Engineer: The target is a bacterial type II toxin-antitoxin system mRNA interferase toxin of the RelE/StbE family: MRQSVFTNKFRKDYKLCAKRGWRLGRLQNAIRLIENDADVPDALRPHKLAGAYSGYWECHIAPDWLLIYWLDDEANTVVFERTGSHADLFG

The starting nanobody, numbered sequentially along its chain, is: QVQLQESGGGLVQAGGSLRLSCAASGSLINVDVMGWYRQAPGKQRELVAAIDFVGITDYANSVKGRFTISRDNAANTVYLQMNSLKPEDTAVYYCNVFADSPSTGLRLYWGQGTQVTVSS

In silico complex, binder last:
Amino acid sequence: MRQSVFTNKFRKDYKLCAKRGWRLGRLQNAIRLIENDADVPDALRPHKLAGAYSGYWECHIAPDWLLIYWLDDEANTVVFERTGSHADLFG
Amino acid sequence: QVQLQESGGGLVQAGGSLRLSCAASGSLINVDVMGWYRQAPGKQRELVAAIDFVGITDYANSVKGRFTISRDNAANTVYLQMNSLKPEDTAVYYCNVFADSPSTGLRLYWGQGTQVTVSS
């Protein structure tokens, strides 16, 4: 099981999701699943990002609700970088 | 330091009710999401219910209509009212909070767990 680290950008994104009335329990459950040493479930559709986010992973909490993170295997940690809609993160 | 203390578990007959509570204490700035997970022997830990600071809830399909999550923001305490209990609800129930602390920043915190046993 990995230790979670949350960036300041993630904290701001997350508060915006809360303001929109999004179901934060789903985000918390996705975070829990990614903390496990097992592969992230296919239902979250995890995949690697390219370009400016090279080295990061993306998964889907809901159809337009993304979670961006990266894995620090040496520190046994997962760093949660961003969350929100595609427009929030890339637009 | 942040500590979570679960209570309210125990042995109950099928069809009965239990009320779990969990208080978050320590150096906290805010407690954004509080929830309950459960783990039965030989099974993975699963989400039961979650509630955010404005009261938006989420429930596992297996407990909808039977379980109700609520919170007291002034006391940083979350509750799980469990009605119509079934033997398959038998598990260790873990409190979980997503909260900010001056010492650690934003983190997921876990309780030690409270046993719920539902006999037929």
């Amino acid at each position: 099981m990995r230790q979670s680290v949350f960036t300041n950008k993630f904290r701001k994104d997350y508060k915006l999701c809360a303001k929109r009335g999004w179901r934060l329990g789903r985000l918390q459950n996705a975070i829990r699943l990614i903390e496990n040493d097992a592969d992230v479930p296919d239902a979250l559709r995890p995949h690697k990002l390219a370009g400016a986010y090279s080295g990061y992973w993306e998964c889907h909490i809901a159809p337009d609700w993304l979670l961006i993170y990266w894995l620090d295997d040496e520190a046994n940690t997962v760093v949660f970088e961003r969350t929100g809609s595609h427009a929030d993160l890339f637009g | 330091q942040v500590q979570l203390q679960e209570s309210g578990g125990g042995l109950v007959q099928a069809g009965g009710s239990l009320r779990l509570s969990c208080a978050a204490s320590g150096s906290l700035i805010n407690v954004d999401v509080m929830g309950w997970y459960r783990q039965a022997p030989g099974k993975q830990r699963e989400l039961v219910a979650a509630i955010d600071f404005v009261g938006i809830t989420d429930y596992a399909n297996s407990v909808k209509g039977r379980f109700t999550i609520s919170r007291d923001n002034a006391a940083n305490t979350v509750y799980l009212q469990m009605n119509s209990l079934k033997p398959e609800d038998t598990a260790v129930y873990y409190c979980n909070v997503f909260a900010d602390s001056p010492s650690t920043g934003l983190r997921l915190y876990w309780g030690q767990g409270t046993q719920v046993t539902v006999s037929s």

Analyst: All structures and binding changes here come from computational predictions for each variant, not from measurements.

Engineer: Would D58G in the nanobody disrupt binding to the target?

Analyst: Yes, predicted binding is severely disrupted, so the starting design remains the current lead. In CDR2, D58 forms a salt bridge with target R26, and the mutant has no reliable bound arrangement. Glycine removes the negative charge and loosens the backbone, either of which could contribute.

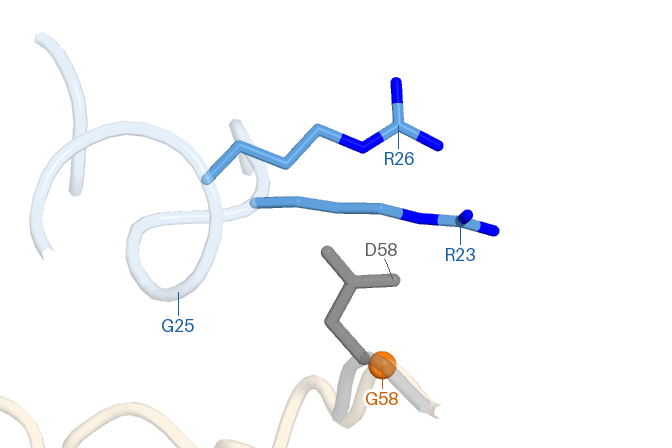
D58G laid onto the earlier design's pose, with the old side chain in gray, the new residue in orange and target R23, G25 and R26 in blue. Each close-up shows one of several predicted models, with close polar atoms joined by dashes; a bond that most other predictions lack is treated as absent in the text.

Engineer: How does V97I/D100E compare with the current lead?

Analyst: It is predicted to outperform the lead, and both CDR3 replacements carry forward. Binder position 97 only grazes target Q28 before and after, while position 100 keeps its salt bridge with target R11. The longer glutamate may reach that arginine more comfortably, but neither replacement can be credited alone.

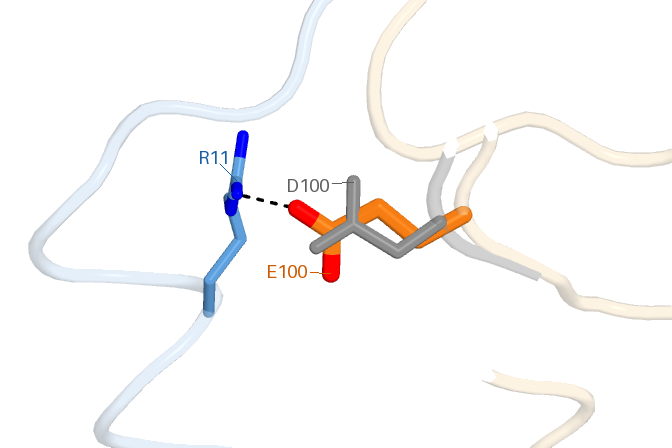
D100E beside target R11.

Engineer: Would D52Y count as an affinity-maturing change?

Analyst: No, it sharply erodes predicted affinity. D52 in CDR2 rests against target L24, and with tyrosine the nanobody cannot be placed with confidence. A large aromatic ring may not fit the space that aspartate occupies.

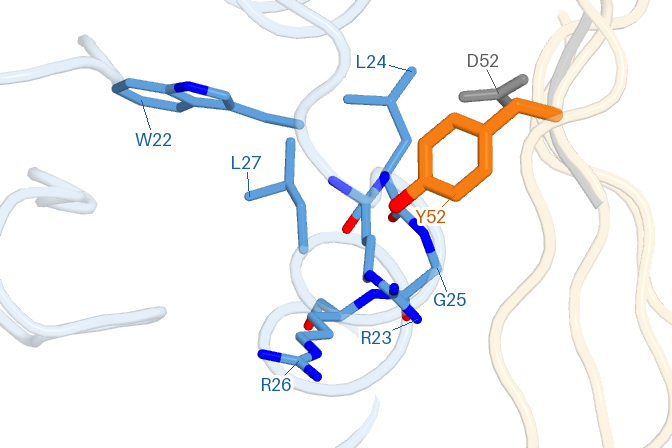
D52Y laid onto the earlier design's pose, with target residues W22 through L27.

Engineer: Is binding impaired by I56D/D58A?

Analyst: Yes, modelled binding is badly impaired. In the current lead's CDR2, I56 lies against target G21 and R23, while D58 forms salt bridges with target R23 and R26. No dependable complex emerges for the mutant. Losing the acid at 58 is a plausible cause, as with D58G, and a new acid at 56 does not rescue it.

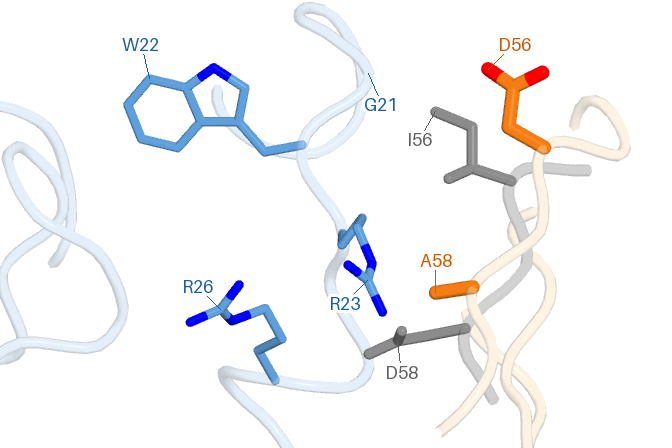
I56D/D58A with target G21, W22, R23 and R26.

Engineer: Would V33I disrupt binding?

Analyst: No, it enhances predicted binding, and this mutant becomes the current lead. The CDR1 side chain still touches target L24 and Q28, and its extra carbon may fill that space better.

Elsewhere, binder F53 gains contact with target K15 and binder V54 with target A18. There are apparent costs too: binder K64 approaches the like-charged target R23, and binder R45, F98 and L106 lose contacts with target R32, Q28 and F10, respectively.

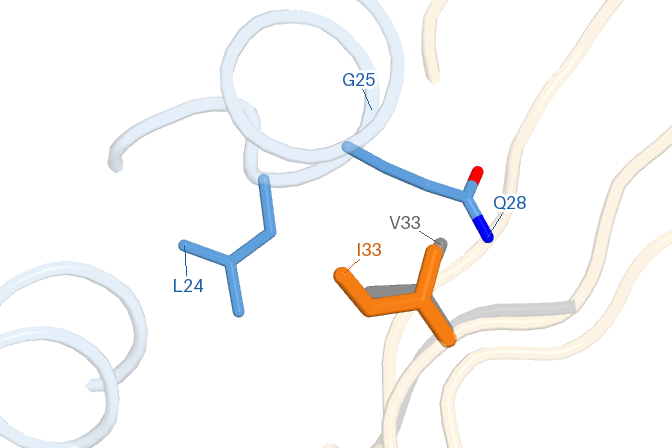
V33I with target L24, G25 and Q28.

Engineer: Evaluate R107N against the current lead.

Analyst: It is expected to underperform by a wide margin. R107 in CDR3 hydrogen-bonds to Q3 on a target strand, and the mutant's placement is uncertain. Asparagine can also form hydrogen bonds, but it may lack the reach or charge needed here.

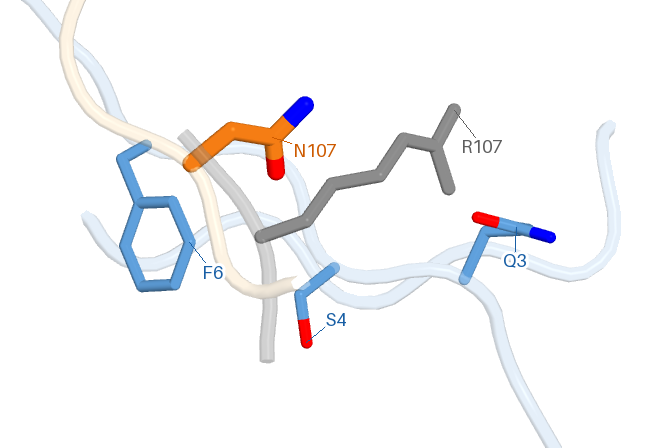
R107N with target Q3, S4 and F6.

Engineer: Would D58P/F98V mature affinity?

Analyst: No, computed affinity falls steeply, with no trustworthy pose. Proline removes the CDR2 acid that pairs with target R23 and R26, and it constrains the backbone. Valine removes the CDR3 ring that sits against target F6 and Y14. Either loss could be damaging, and this mutant cannot separate them.

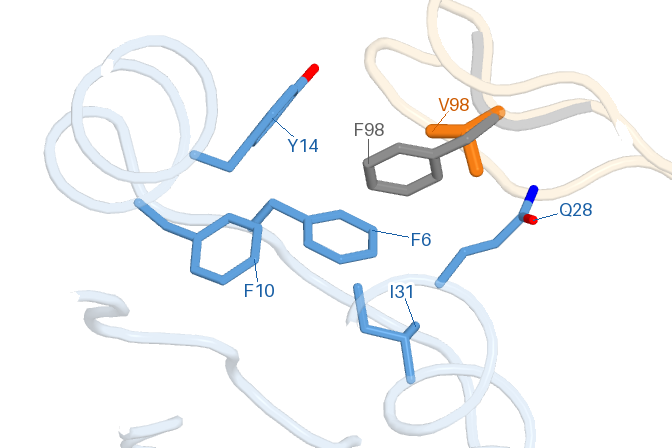
F98V laid onto the earlier design's pose, with target F6, F10, Y14, Q28 and I31.

Engineer: Does I56N impair binding?

Analyst: Not at all; predicted binding is enhanced, and N56 joins the current lead. Isoleucine here lies against G21 and R23 in a target loop. Asparagine keeps the G21 contact and hydrogen-bonds to the backbone of target A18 and W22. Exposed backbone offers polar partners that a hydrocarbon cannot satisfy, which probably explains the gain.

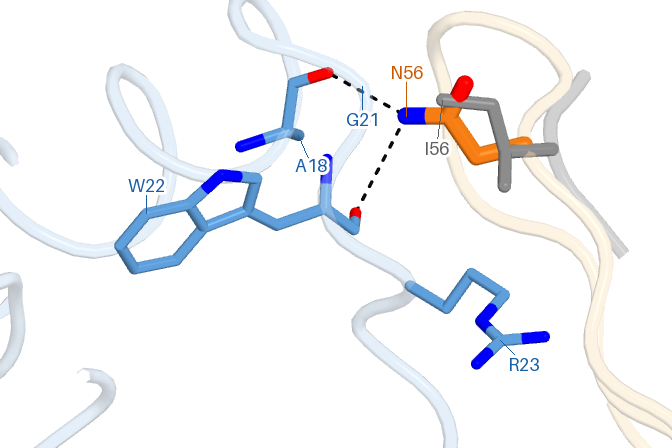
I56N with target A18, G21, W22 and R23.

Engineer: Would D52F disrupt binding to the target?

Analyst: Yes, the prediction is severe disruption. Aspartate at this CDR2 position contacts target L24, whereas phenylalanine yields no convincing complex. Since tyrosine fares similarly, the likely problem is ring bulk or the missing carboxylate rather than tyrosine's hydroxyl.

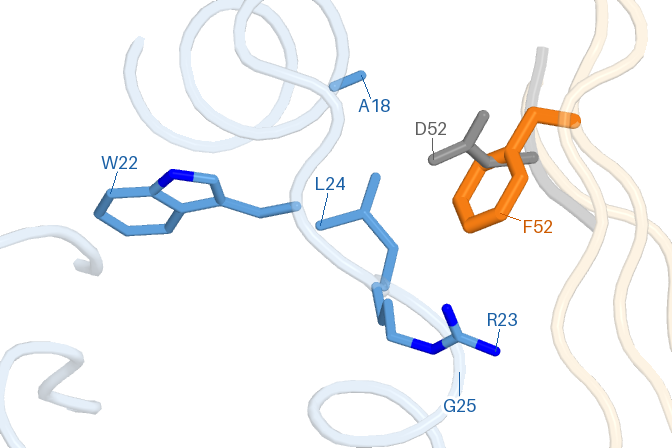
D52F with target A18 and W22 through G25.

Engineer: How does L106A fare against the current lead?

Analyst: It is predicted to do far worse. L106 in CDR3 spans target F6, R11 and Y14, while alanine reaches only F6. Leucine's length appears to let it cover the target's strand and helix together.

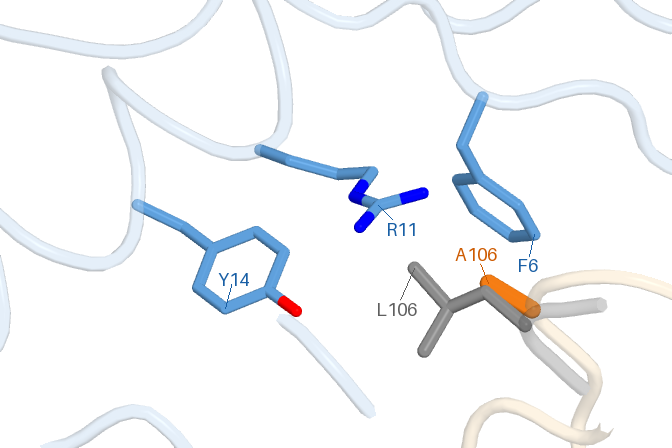
L106A with target F6, R11 and Y14.

Engineer: Is L108E an affinity-maturing replacement?

Analyst: No, expected affinity drops heavily. L108 in CDR3 nestles against Q28, I31 and R32 on a target helix, and the mutant has no well-defined binding mode. Glutamate might seem a good partner for that arginine, but placing a charge against the nonpolar I31 probably costs more than a salt bridge could repay.

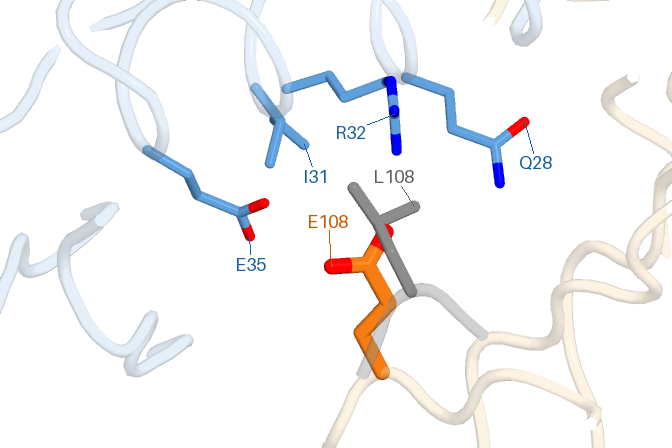
L108E with target Q28, I31, R32 and E35.

Engineer: Is binding impaired by I97Q?

Analyst: Yes, predicted binding weakens, so I97 stays. Isoleucine only brushes target Q28, and glutamine makes no consistent target contact. Other contacts change: binder D32 loses its hydrogen bond and packing with target Y14, binder V31 picks up target Y14 and K15, and binder Y37 switches its hydrogen bond from target N29 to Q28. This suggests that position 97 acts indirectly, by supporting the nanobody's binding surface.

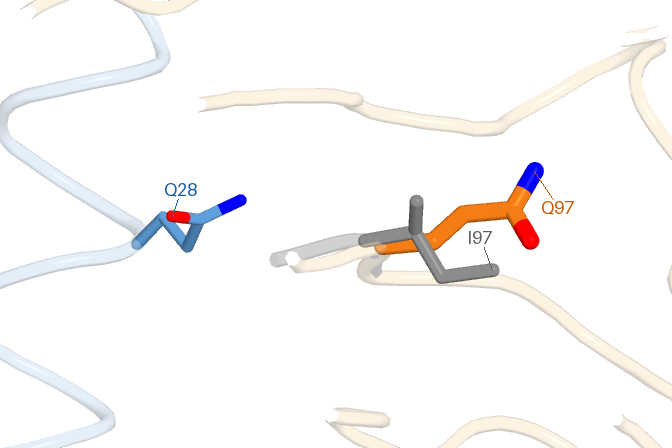
I97Q beside target Q28.

Engineer: Would T57S/L108I disrupt binding?

Analyst: No, modelled binding improves, and both replacements enter the current lead. Position 57 in CDR2 still only skims target R23, and I108 meets target Q28, I31 and R32 as leucine does. Binder Y37 gains packing against target N29, and binder F98 against target Q28. Meanwhile, binder N56 loses its hydrogen bond to the target W22 backbone, and binder N96 its bond to target Q28. Better packing may outweigh those losses, though each replacement's share is unknown.

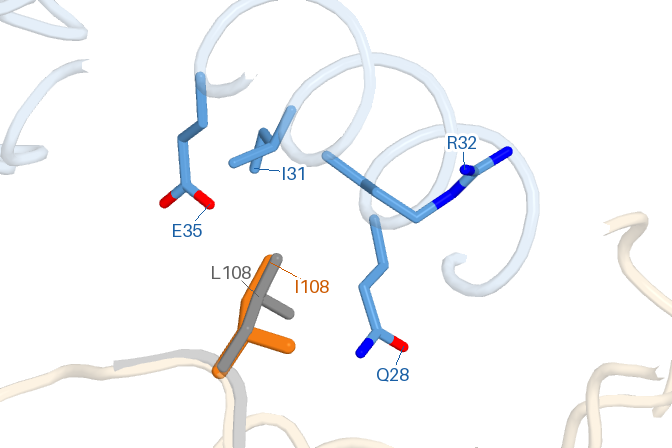
L108I with target Q28, I31, R32 and E35.

Engineer: Evaluate how I33V/F53Y affects the current lead.

Analyst: It is predicted to underperform the lead. V33 retains contact with target L24 and Q28, while the CDR2 ring at 53 keeps target A18 but trades K15 for L24. New hydrogen bonds, from binder D52 to the target L24 backbone and binder N96 to target Q28, do not compensate. Undoing the favorable V33I probably contributes, which leaves tyrosine's own effect unclear.

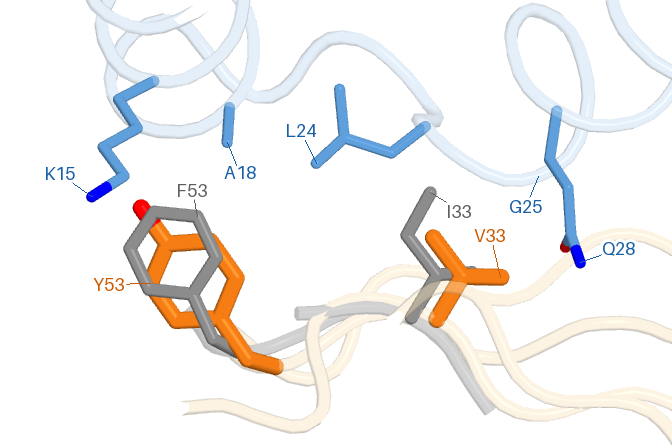
I33V/F53Y with target K15, A18, L24, G25 and Q28.

Engineer: Would D32Y/E100D be considered affinity-maturing?

Analyst: No, it greatly erodes computed affinity. In CDR1, tyrosine gives up D32's hydrogen bond to target Y14 and lies against target Y14, A18 and L24. Binder D100 keeps the salt bridge to target R11 and adds one to K15. However, the nanobody shifts, separating its Y37 from target N29 and its D52 from target L24. The local gains may come at the expense of overall fit, and the two replacements' effects cannot be separated.

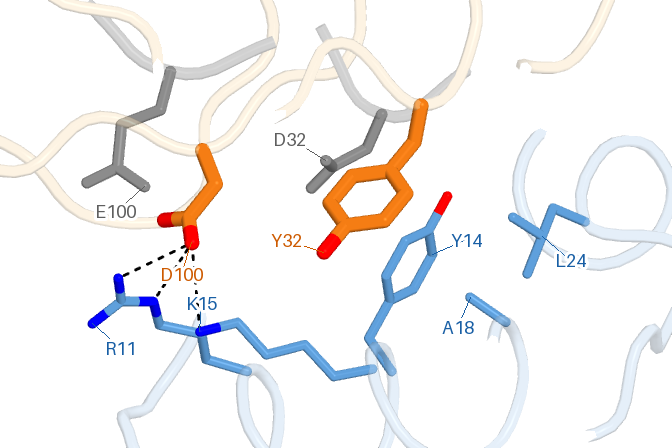
D32Y/E100D with target R11, Y14, K15, A18 and L24.

Engineer: Does D32L/I33Y impair binding?

Analyst: Yes, binding is predicted to suffer. Binder L32 touches target Y14 and K15, but its side chain cannot hydrogen-bond to Y14 as aspartate does. Binder Y33 keeps target L24 and Q28 and adds G25. In the framework, Y37 loses target N29 and R32, while binder R45 moves against the like-charged target R32. Lost hydrogen bonds and charge repulsion could both contribute.

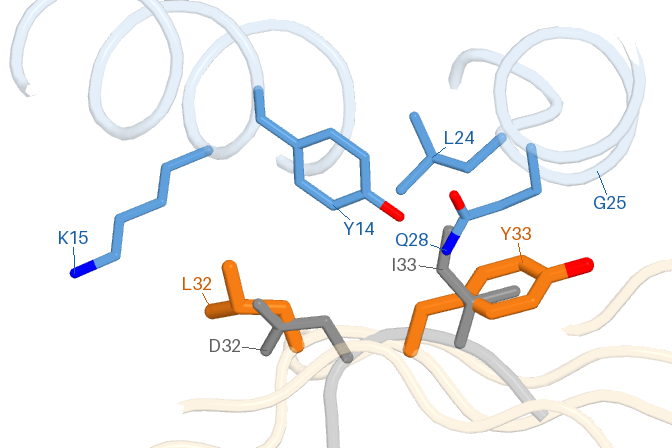
D32L/I33Y with target Y14, K15, L24, G25 and Q28.

Engineer: Would F98Q disrupt binding to the target?

Analyst: Yes, modelled binding is strongly disrupted. F98 in CDR3 sits against target F6, Y14 and Q28. Glutamine holds no lasting target contact, and the nanobody adopts a different pose. This single replacement suggests that the ring anchors the nanobody on the target's aromatic patch.

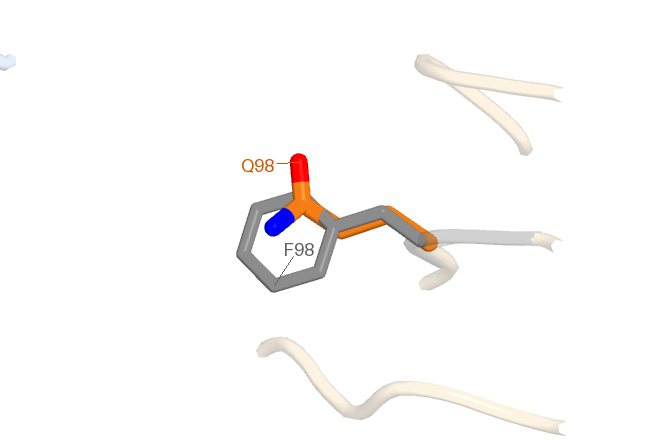
F98Q, with the old binder laid onto the new pose and no target residue close enough to be drawn.

Engineer: Which design is best overall?

Analyst: It carries V33I/I56N/T57S/V97I/D100E/L108I and is predicted to bind far better than the start, with a confidently modelled interface. Its sequence is: QVQLQESGGGLVQAGGSLRLSCAASGSLINVDIMGWYRQAPGKQRELVAAIDFVGNSDYANSVKGRFTISRDNAANTVYLQMNSLKPEDTAVYYCNIFAESPSTGLRIYWGQGTQVTVSS

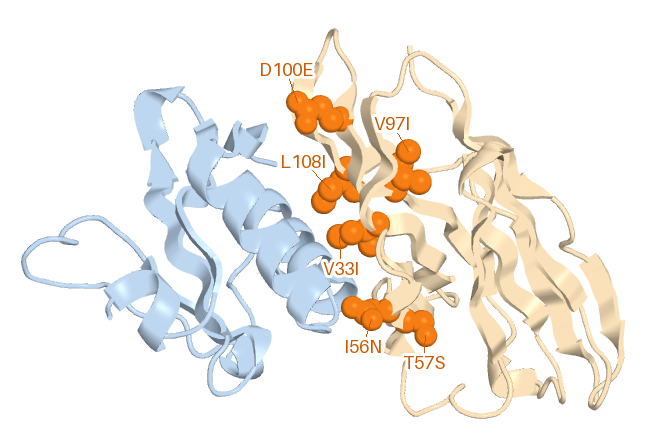
The whole final complex, with the target in pale blue, the binder in pale orange and side chains that differ from the start as orange spheres.

Engineer: What does this target want from a binder?

Analyst: The predictions favor a nonpolar center. An aromatic ring at binder position 98 and leucine at 106 cover target F6 and Y14. Isoleucine at 33 meets target L24 and Q28, and a branched hydrophobic residue at 108 lies along target Q28, I31 and R32.

Around that center, they favor matched polar groups: acids at binder 58 and 100 facing target R26 and R11, and asparagine at 56 reaching the target A18 backbone. They also favor keeping binder D32 and Y37 hydrogen-bonded to target Y14 and N29, and retaining the binder's compact D52, long R107 and hydrophobic residue at 97.

The changes they disfavor in the binder are aromatic rings at 52, truncation at 106, an acid at 108 and glutamine at 97 or 98. Every mutant lacking D58 or D32 also does worse, although D32 is only replaced alongside another residue. Extra local contacts are not enough when established ones elsewhere come apart.